# Designing a minibinder against an EGF-like domain protein

How does a small protein cover a surface where oily rings lie beside charged side chains and polar backbone? Burying the rings sheds water favorably, but each polar group buried with them needs a new partner. This is the problem posed by a site on an EGF-like domain-containing protein from Rhodosorus marinus.

The target sequence is: MIEDGDECSPNPCLNGATCVDQVADFTCLCKRGFTGERCERAIGLLQVQVVRGRNLPDKDGFLAGKSDPYVRVTAYDIDNKSLSLRTSEKGGDQNPNWNQNLFFGYRSWVSMRIEVMDSDGFFNGRDDQLLPTRIIYVGVPFSGTRSDRICDSSSCRRYVDITFTYRN

The starting minibinder has 67 residues: DTIENLTDKEEFELLKKHSKKRKVVKIGDFGKPYALLDIFDNVWVFIDGKFMSVKPPLKEEIKKLLQ

Predicted starting complex, target first:
Amino acid sequence: MIEDGDECSPNPCLNGATCVDQVADFTCLCKRGFTGERCERAIGLLQVQVVRGRNLPDKDGFLAGKSDPYVRVTAYDIDNKSLSLRTSEKGGDQNPNWNQNLFFGYRSWVSMRIEVMDSDGFFNGRDDQLLPTRIIYVGVPFSGTRSDRICDSSSCRRYVDITFTYRN
Amino acid sequence: DTIENLTDKEEFELLKKHSKKRKVVKIGDFGKPYALLDIFDNVWVFIDGKFMSVKPPLKEEIKKLLQ
């Protein structure tokens, strides 16, 4: 009867979690921004607002007409799993105002890939890309909102504006 | 519409809004209401309207008991 196992001493829980002792076991109560049996995995809420595009390219080709732009955002977690969301199309508009929020939810986000695309209609299985792909790294241990402008080149005459928030 | 500084109530409503397929709500046996929300590959625990913890997803058998 010397010592009963106090499974909370030393505290097995990480990242400031509260340990609750149980018979021959423990339970970790994680703080916001952490999960796992011992609260070892950081997680955060990611939301991306696609604000606008300006001077986006027209469709390539003779007599092709104007682009139908949309933005695809693919977020990757630490396990290299992804979630892809997109805006609506803004048919024939080289200066679209989307103001659309893409809600990615809570994961251990690491990065996101931003692709500005042209929808080629119902017969094309592949959409063309209107601006170079942008990779943005996220998943820092603090909350924050940042804006980014995805440019076609160093001149940035053609661009898409986004604002994104990561809340750990 | 920023999610940067959500209160516990705002976070609960946000999670509930996105949990329509796997929402779990329970009332505690100790006279305190609580809710368990199974979403985003985690279970969020709220007691008396306040955030308490985030836990790994419940196993399928336990999920059935909580539905």

Every structure and binding outcome described here is computed, not measured. Each candidate is made from, and compared with, the best design so far, called the template. Residues belong to the binder unless identified as the target's.

## The first helix and the central sheet

What does L6K+D8N+E11D do? The backbone of loop residue L6 hydrogen-bonds to target R167. In the first helix, D8 forms a salt bridge with target R32, while E11 pairs with target R32 and R167 and hydrogen-bonds to target Y106.

The set is predicted to be harmful, and no reliable pose emerges. Neutralizing D8 and shortening E11 may weaken the arginine pairing, though L6K could also contribute.

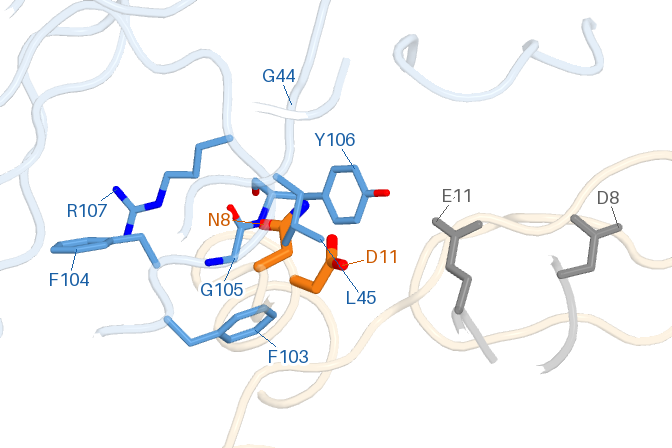
E11D and D8N near target F103, Y106 and R107, with old side chains gray, new ones orange and target residues blue. These views use one predicted model apiece and draw its polar contacts as dashes; the discussion ignores those that don't recur across predictions.

How does G28Y+F40N+F51L fare? Loop residue G28 has no steady partner, loop residue F40 rests against target F103, G105 and Y106, and F51 in the fourth strand lies against target K31 and R32.

These substitutions are predicted to be helpful, and the candidate becomes the template. N40 hydrogen-bonds to target R107 and the backbone of target F104 and Y106. Y28 grazes target T27, and L51 grazes target C30. N42 also gains a bond to the backbone of target Y106, and W44 meets target I43. An amide plausibly satisfies polar groups that phenylalanine can only cover, but its effect is not isolated.

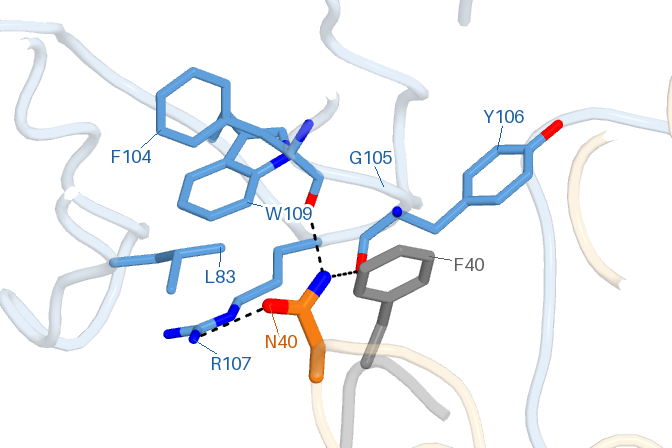
F40N beside target F104, Y106 and R107.

What follows from H18N+K50E+K55Q? H18 in the first helix touches target F103, strand residue K50 has no lasting contact, and loop residue K55 brushes target E37.

The combination is predicted to be harmful, so the template stands. N18 still touches target F103, while E50 and Q55 find no steady partner. These small contact changes do not explain the result.

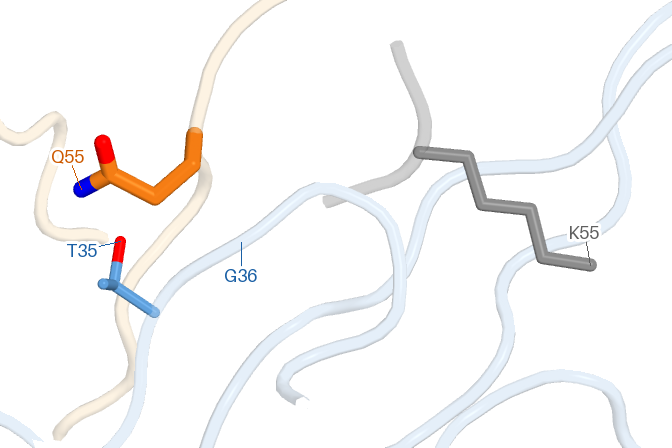
K55Q near target T35 and G36.

What about D8E+E11L+P56Y? D8 pairs with target R32, E11 engages target R32, R167 and Y106, and loop residue P56 skims target E37.

This candidate's changes are predicted to be very harmful, leaving no dependable pose. Leucine can form neither the salt bridges nor the side-chain hydrogen bond of E11, which is one likely cause.

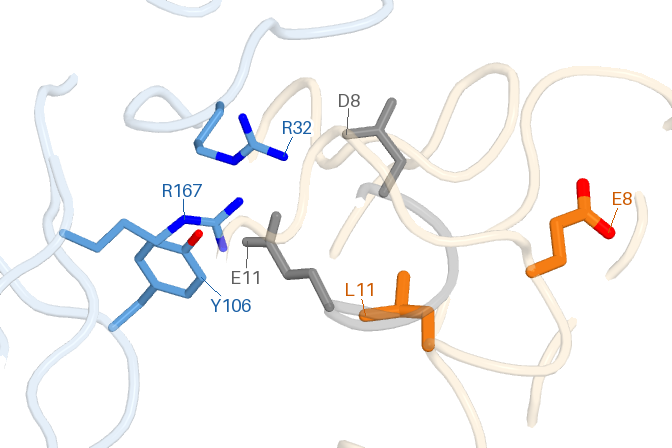
E11L and D8E with target R32, Y106 and R167.

## The N-terminal segment and the fourth strand

How does the template respond to E4K+S53K+K55L? E4, in the N-terminal loop, lies against target G144 and hydrogen-bonds to target T145. Strand residue S53 lightly touches target C28 and C30, as K55 does target E37.

The effect is predicted to be strongly harmful, and the binder's placement becomes uncertain. Reversing the charge at position 4, near target R167, or crowding position 53 could be responsible.

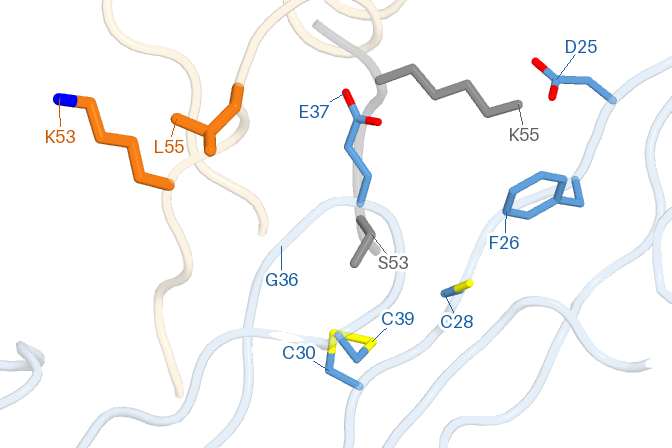
S53K and K55L near target C28, C30 and E37.

What happens with I3V+L51V+M52T? Loop residue I3 nestles against target L45, Q47 and T165. In the fourth strand, L51 grazes target C30 and M52 rests on target L29.

Together they are predicted to be very harmful, with no trustworthy complex to inspect. All three side chains shrink, so lost nonpolar packing is a reasonable inference.

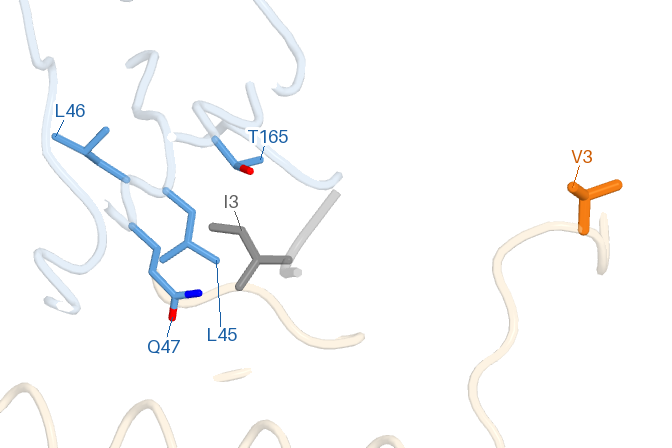
I3V beside target L45, Q47 and T165.

What does L14P do alone? L14 sits in the first helix, against target F103.

Proline here is predicted to be severely harmful, and the binder has no settled pose. Lacking a backbone NH, proline probably disrupts the helix that also carries D8 and E11, besides removing leucine's contact with the ring.

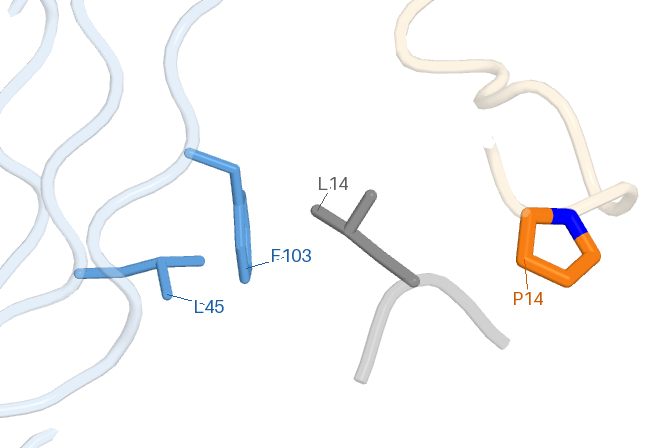
L14P near target L45 and F103.

Where does L6D+I39D+S53Q lead? The L6 backbone bonds to target R167, loop residue I39 leans on target F104, and S53 skims target C28 and C30.

The trio is predicted to be highly harmful and yields no reliable arrangement. A carboxylate is costly to bury against an aromatic ring, and glutamine may be too large for position 53, but the effects cannot be separated.

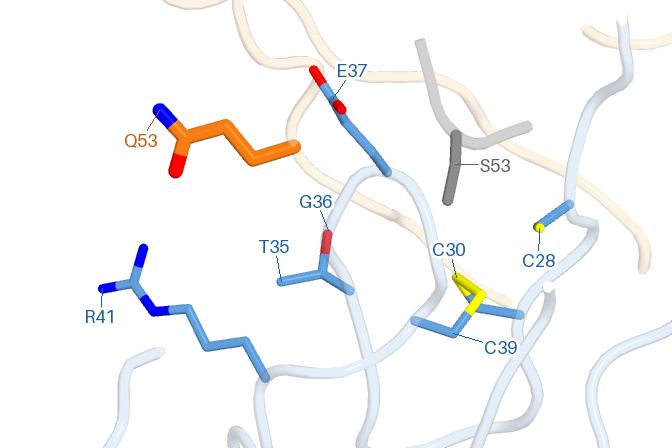
S53Q among target C28, C30, T35 and G36.

How does H18N+Y34K+K50E compare? H18 touches target F103, while K50 and second-strand residue Y34 have no steady partners.

This set is predicted to be helpful and is carried forward. N18 stays against target F103, E50 forms a salt bridge with target K31, and K34 makes no lasting contact. Elsewhere, K59 pairs with target D25, E4 bonds to the backbone of target T145, and the backbone bond to target R167 passes from L6 to I3. Better charge pairing may contribute, although H18N and K50E also appear in the earlier unfavorable set with K55Q.

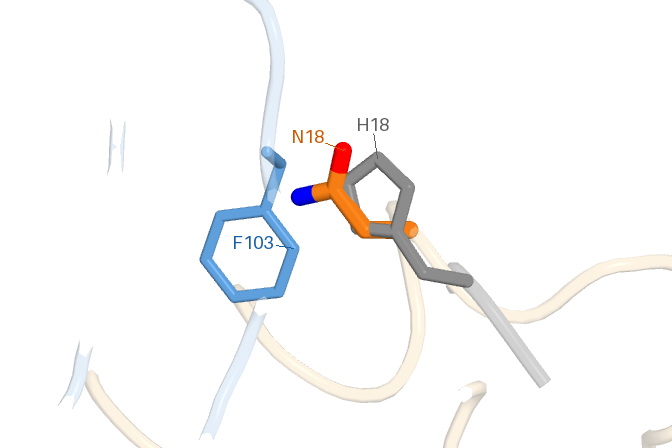
H18N beside target F103.

What is the effect of E4A+L6I+V54A? E4 contacts target G144, T145 and R167, the L6 backbone now bonds to target R32, and strand residue V54 presses on target L29.

It is predicted to be very harmful, and no clear pose results. The alanines may give up both the side-chain hydrogen bonding of E4 and the packing of V54.

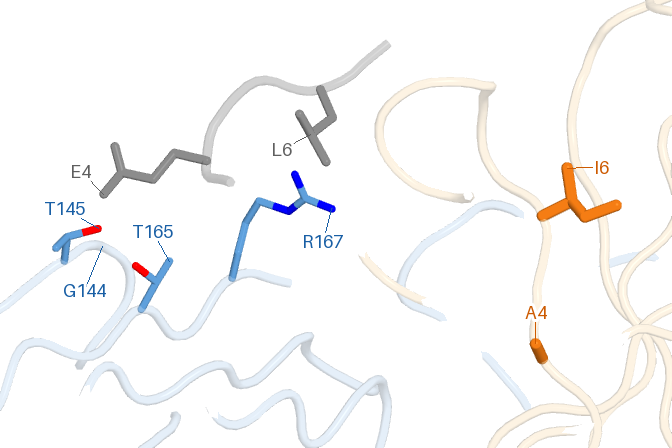
E4A and L6I near target G144, T145 and R167.

## Around the target's cysteine-rich strands

What does K55Q do by itself? In this template, K55 makes only glancing contact with target E37.

The substitution is predicted to be helpful and joins the template. Q55 bonds backbone to backbone with target C28, hydrogen-bonds to target T35 and the backbone of target G36, and fits against all of these and target C30. L51 gains contact with target R32, and P57 with target D25 and T27. Meanwhile K59, E61 and I62 lose target D25, Q22 and V20, respectively.

A neutral amide seems to suit this polar niche, but only in the right setting. The earlier H18N+K50E+K55Q candidate, where Q55 finds no partner, differs from this one only in lacking Y34K. Position 34 therefore appears to matter indirectly, in a way its contacts do not reveal.

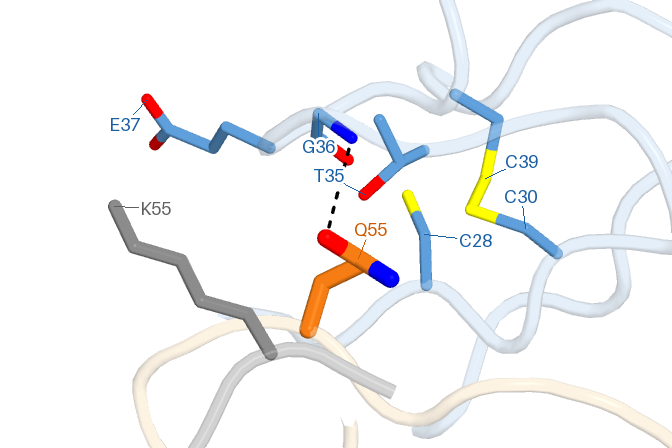
K55Q with target C28, C30, T35 and G36.

What comes of E4V+D8E+V54I? E4 contacts target G144 and T145, D8 pairs with target R32, and V54 touches target L29.

These changes are predicted to be strongly harmful, leaving the pose unresolved. Valine cannot hydrogen-bond as glutamate does, and the two conservative substitutions add bulk that may not fit.

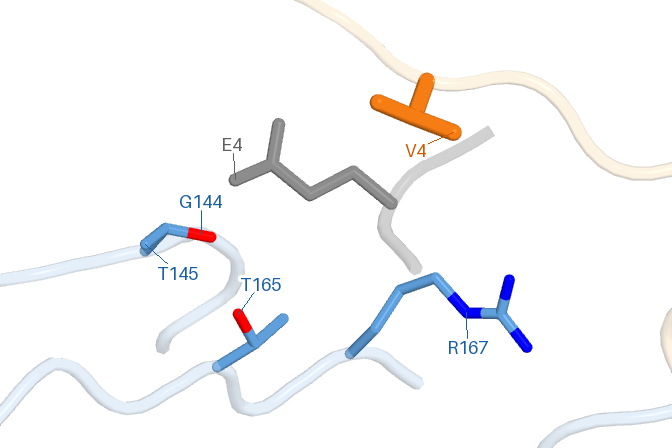
E4V near target G144, T145 and R167.

How does P33Y+D41G+M52Y turn out? Loop residue P33 and third-strand residue D41 lack steady target contacts, whereas M52 lies against target L29 and C30.

The combination is predicted to be very harmful, with no credible placement. A rigid ring may fit poorly where methionine can bend, and losing proline while adding glycine could loosen the fold.

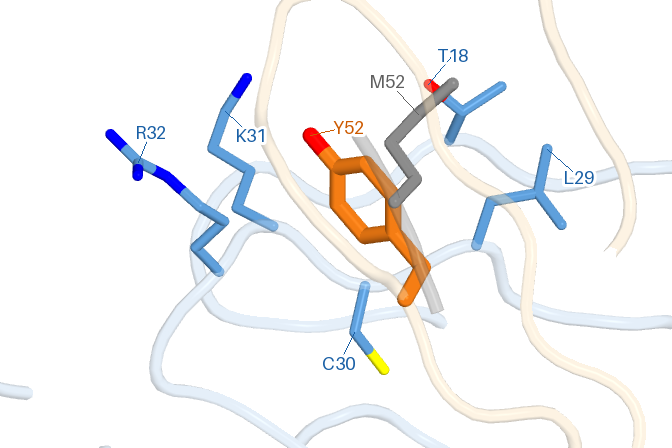
M52Y beside target L29, C30 and K31.

And T7S+R22V+V45L? Loop residue T7 brushes target R32, while R22 and V45, in the first and third strands, have no regular contact with the target.

All three enter the template, since together they are predicted to be helpful. S7 still brushes target R32, and binder L45 just reaches target L29. Such light contacts do not account for the gain, though valine's preference for strands might steady the binder.

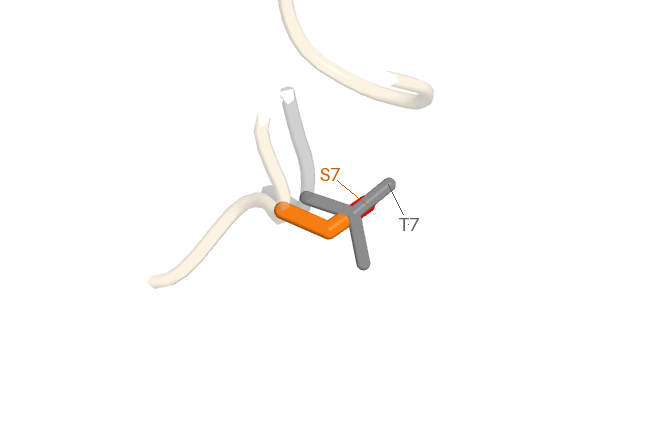
T7S, with no target residue close enough to be drawn.

## The aromatic patch and the flanking loops

What does E4L+L14V+L45F bring? E4 lies against target G144, L14 against target F103, and binder L45 grazes target L29.

The set is predicted to be highly harmful and gives no dependable complex. Valine is shorter than leucine and less suited to a helix, though the lost acid or the bulkier position 45 may matter as much.

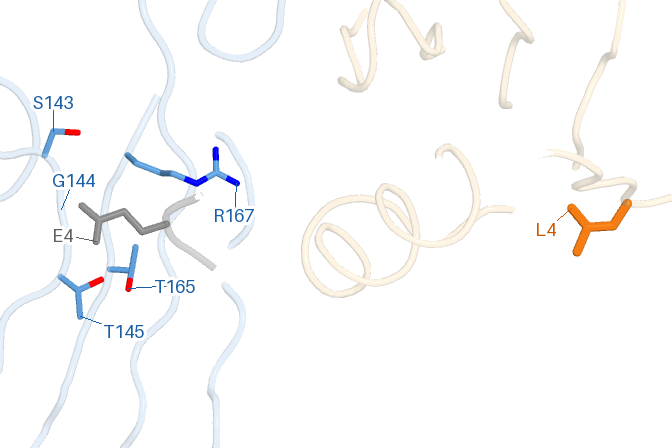
E4L near target G144, T145 and R167.

How about S7I+L15S+L51K? S7 skims target R32, helix residue L15 covers target F103 and Y106, and L51 lightly meets target C30 and R32.

These substitutions are predicted to be very harmful, and the binder cannot be placed reliably. Serine probably leaves the rings less covered, while lysine puts a positive charge near target R32.

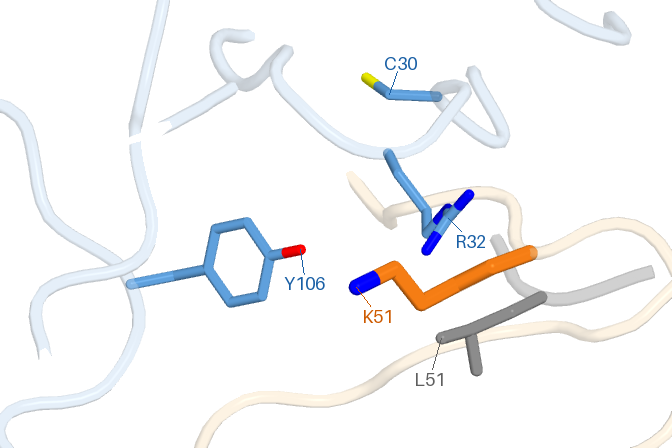
L51K near target C30, R32 and Y106.

What results from I3V+E11K+V54T? I3 sits against target L45, Q47 and T165, with a backbone bond to target R167. E11 engages target R32, R167 and Y106, and V54 touches target L29.

The result is predicted to be severely harmful, without a settled pose. Lysine between arginines is a likely source of repulsion, and the other substitutions may weaken nonpolar packing.

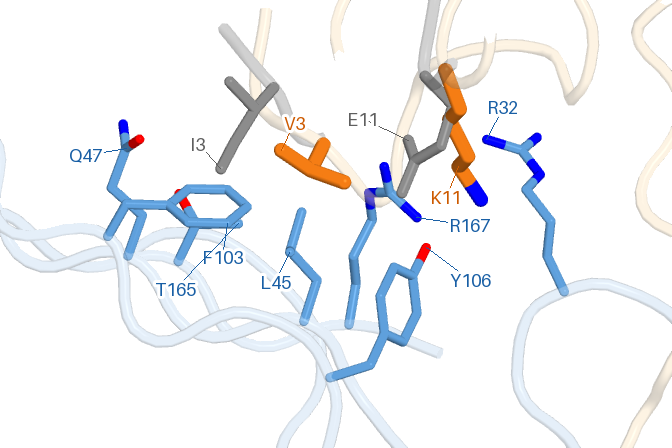
I3V and E11K with target R32, L45, Y106 and R167.

What does F30K+Q55K+P56S change? Loop residue F30 rests on target V20 and L29, Q55 bonds to target C28, T35 and G36, and P56 brushes target F26 and T27.

This combination is predicted to be strongly harmful, and its contacts are uncertain. It undoes the favorable K55Q, places a charge on a nonpolar patch and may loosen the loop, any of which could contribute.

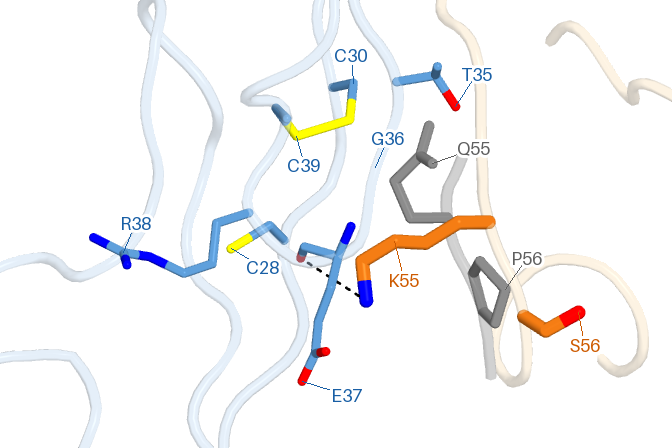
Q55K and P56S near target C28, T35, G36 and E37.

## The whole interface

The best design is the template produced by T7S+R22V+V45L, which also carries G28Y+F40N+F51L, H18N+Y34K+K50E and K55Q. It is predicted to be far better than the starting design, and its interface is modelled with confidence.

Its sequence is: DTIENLSDKEEFELLKKNSKKVKVVKIYDFGKPKALLDINDNVWLFIDGELMSVQPPLKEEIKKLLQ

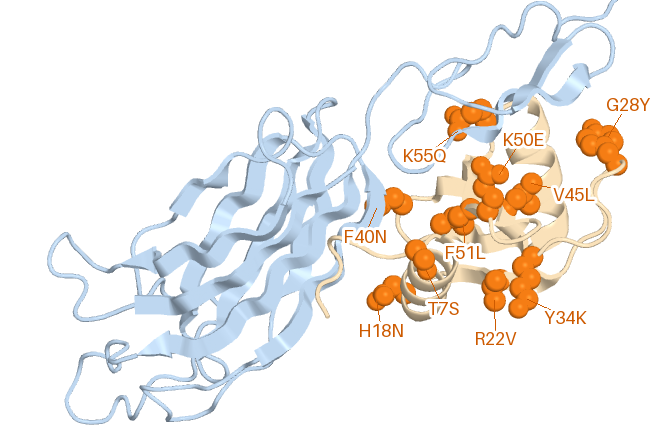
The final complex, with the target pale blue, the binder pale orange and side chains that differ from the start as orange spheres.

The predictions favor acids facing the target's basic residues: D8 and E11 at target R32, E11 also at target R167, and E50 at target K31. They favor nonpolar side chains at I3 against target L45, at L14, L15 and I39 over the patch formed by target F103, F104 and Y106, and at F30, M52 and V54 around target L29. Where target backbone is available, they favor the amides N40, N42 and Q55, with a small S53 pairing its own backbone with target C30.

They disfavor proline at position 14, and sets that alter the helix acids, replace E4, enlarge S53, or make the nonpolar contacts smaller or charged. Most of these preferences are inferred from grouped substitutions, so they are firmer as a pattern than at any single position.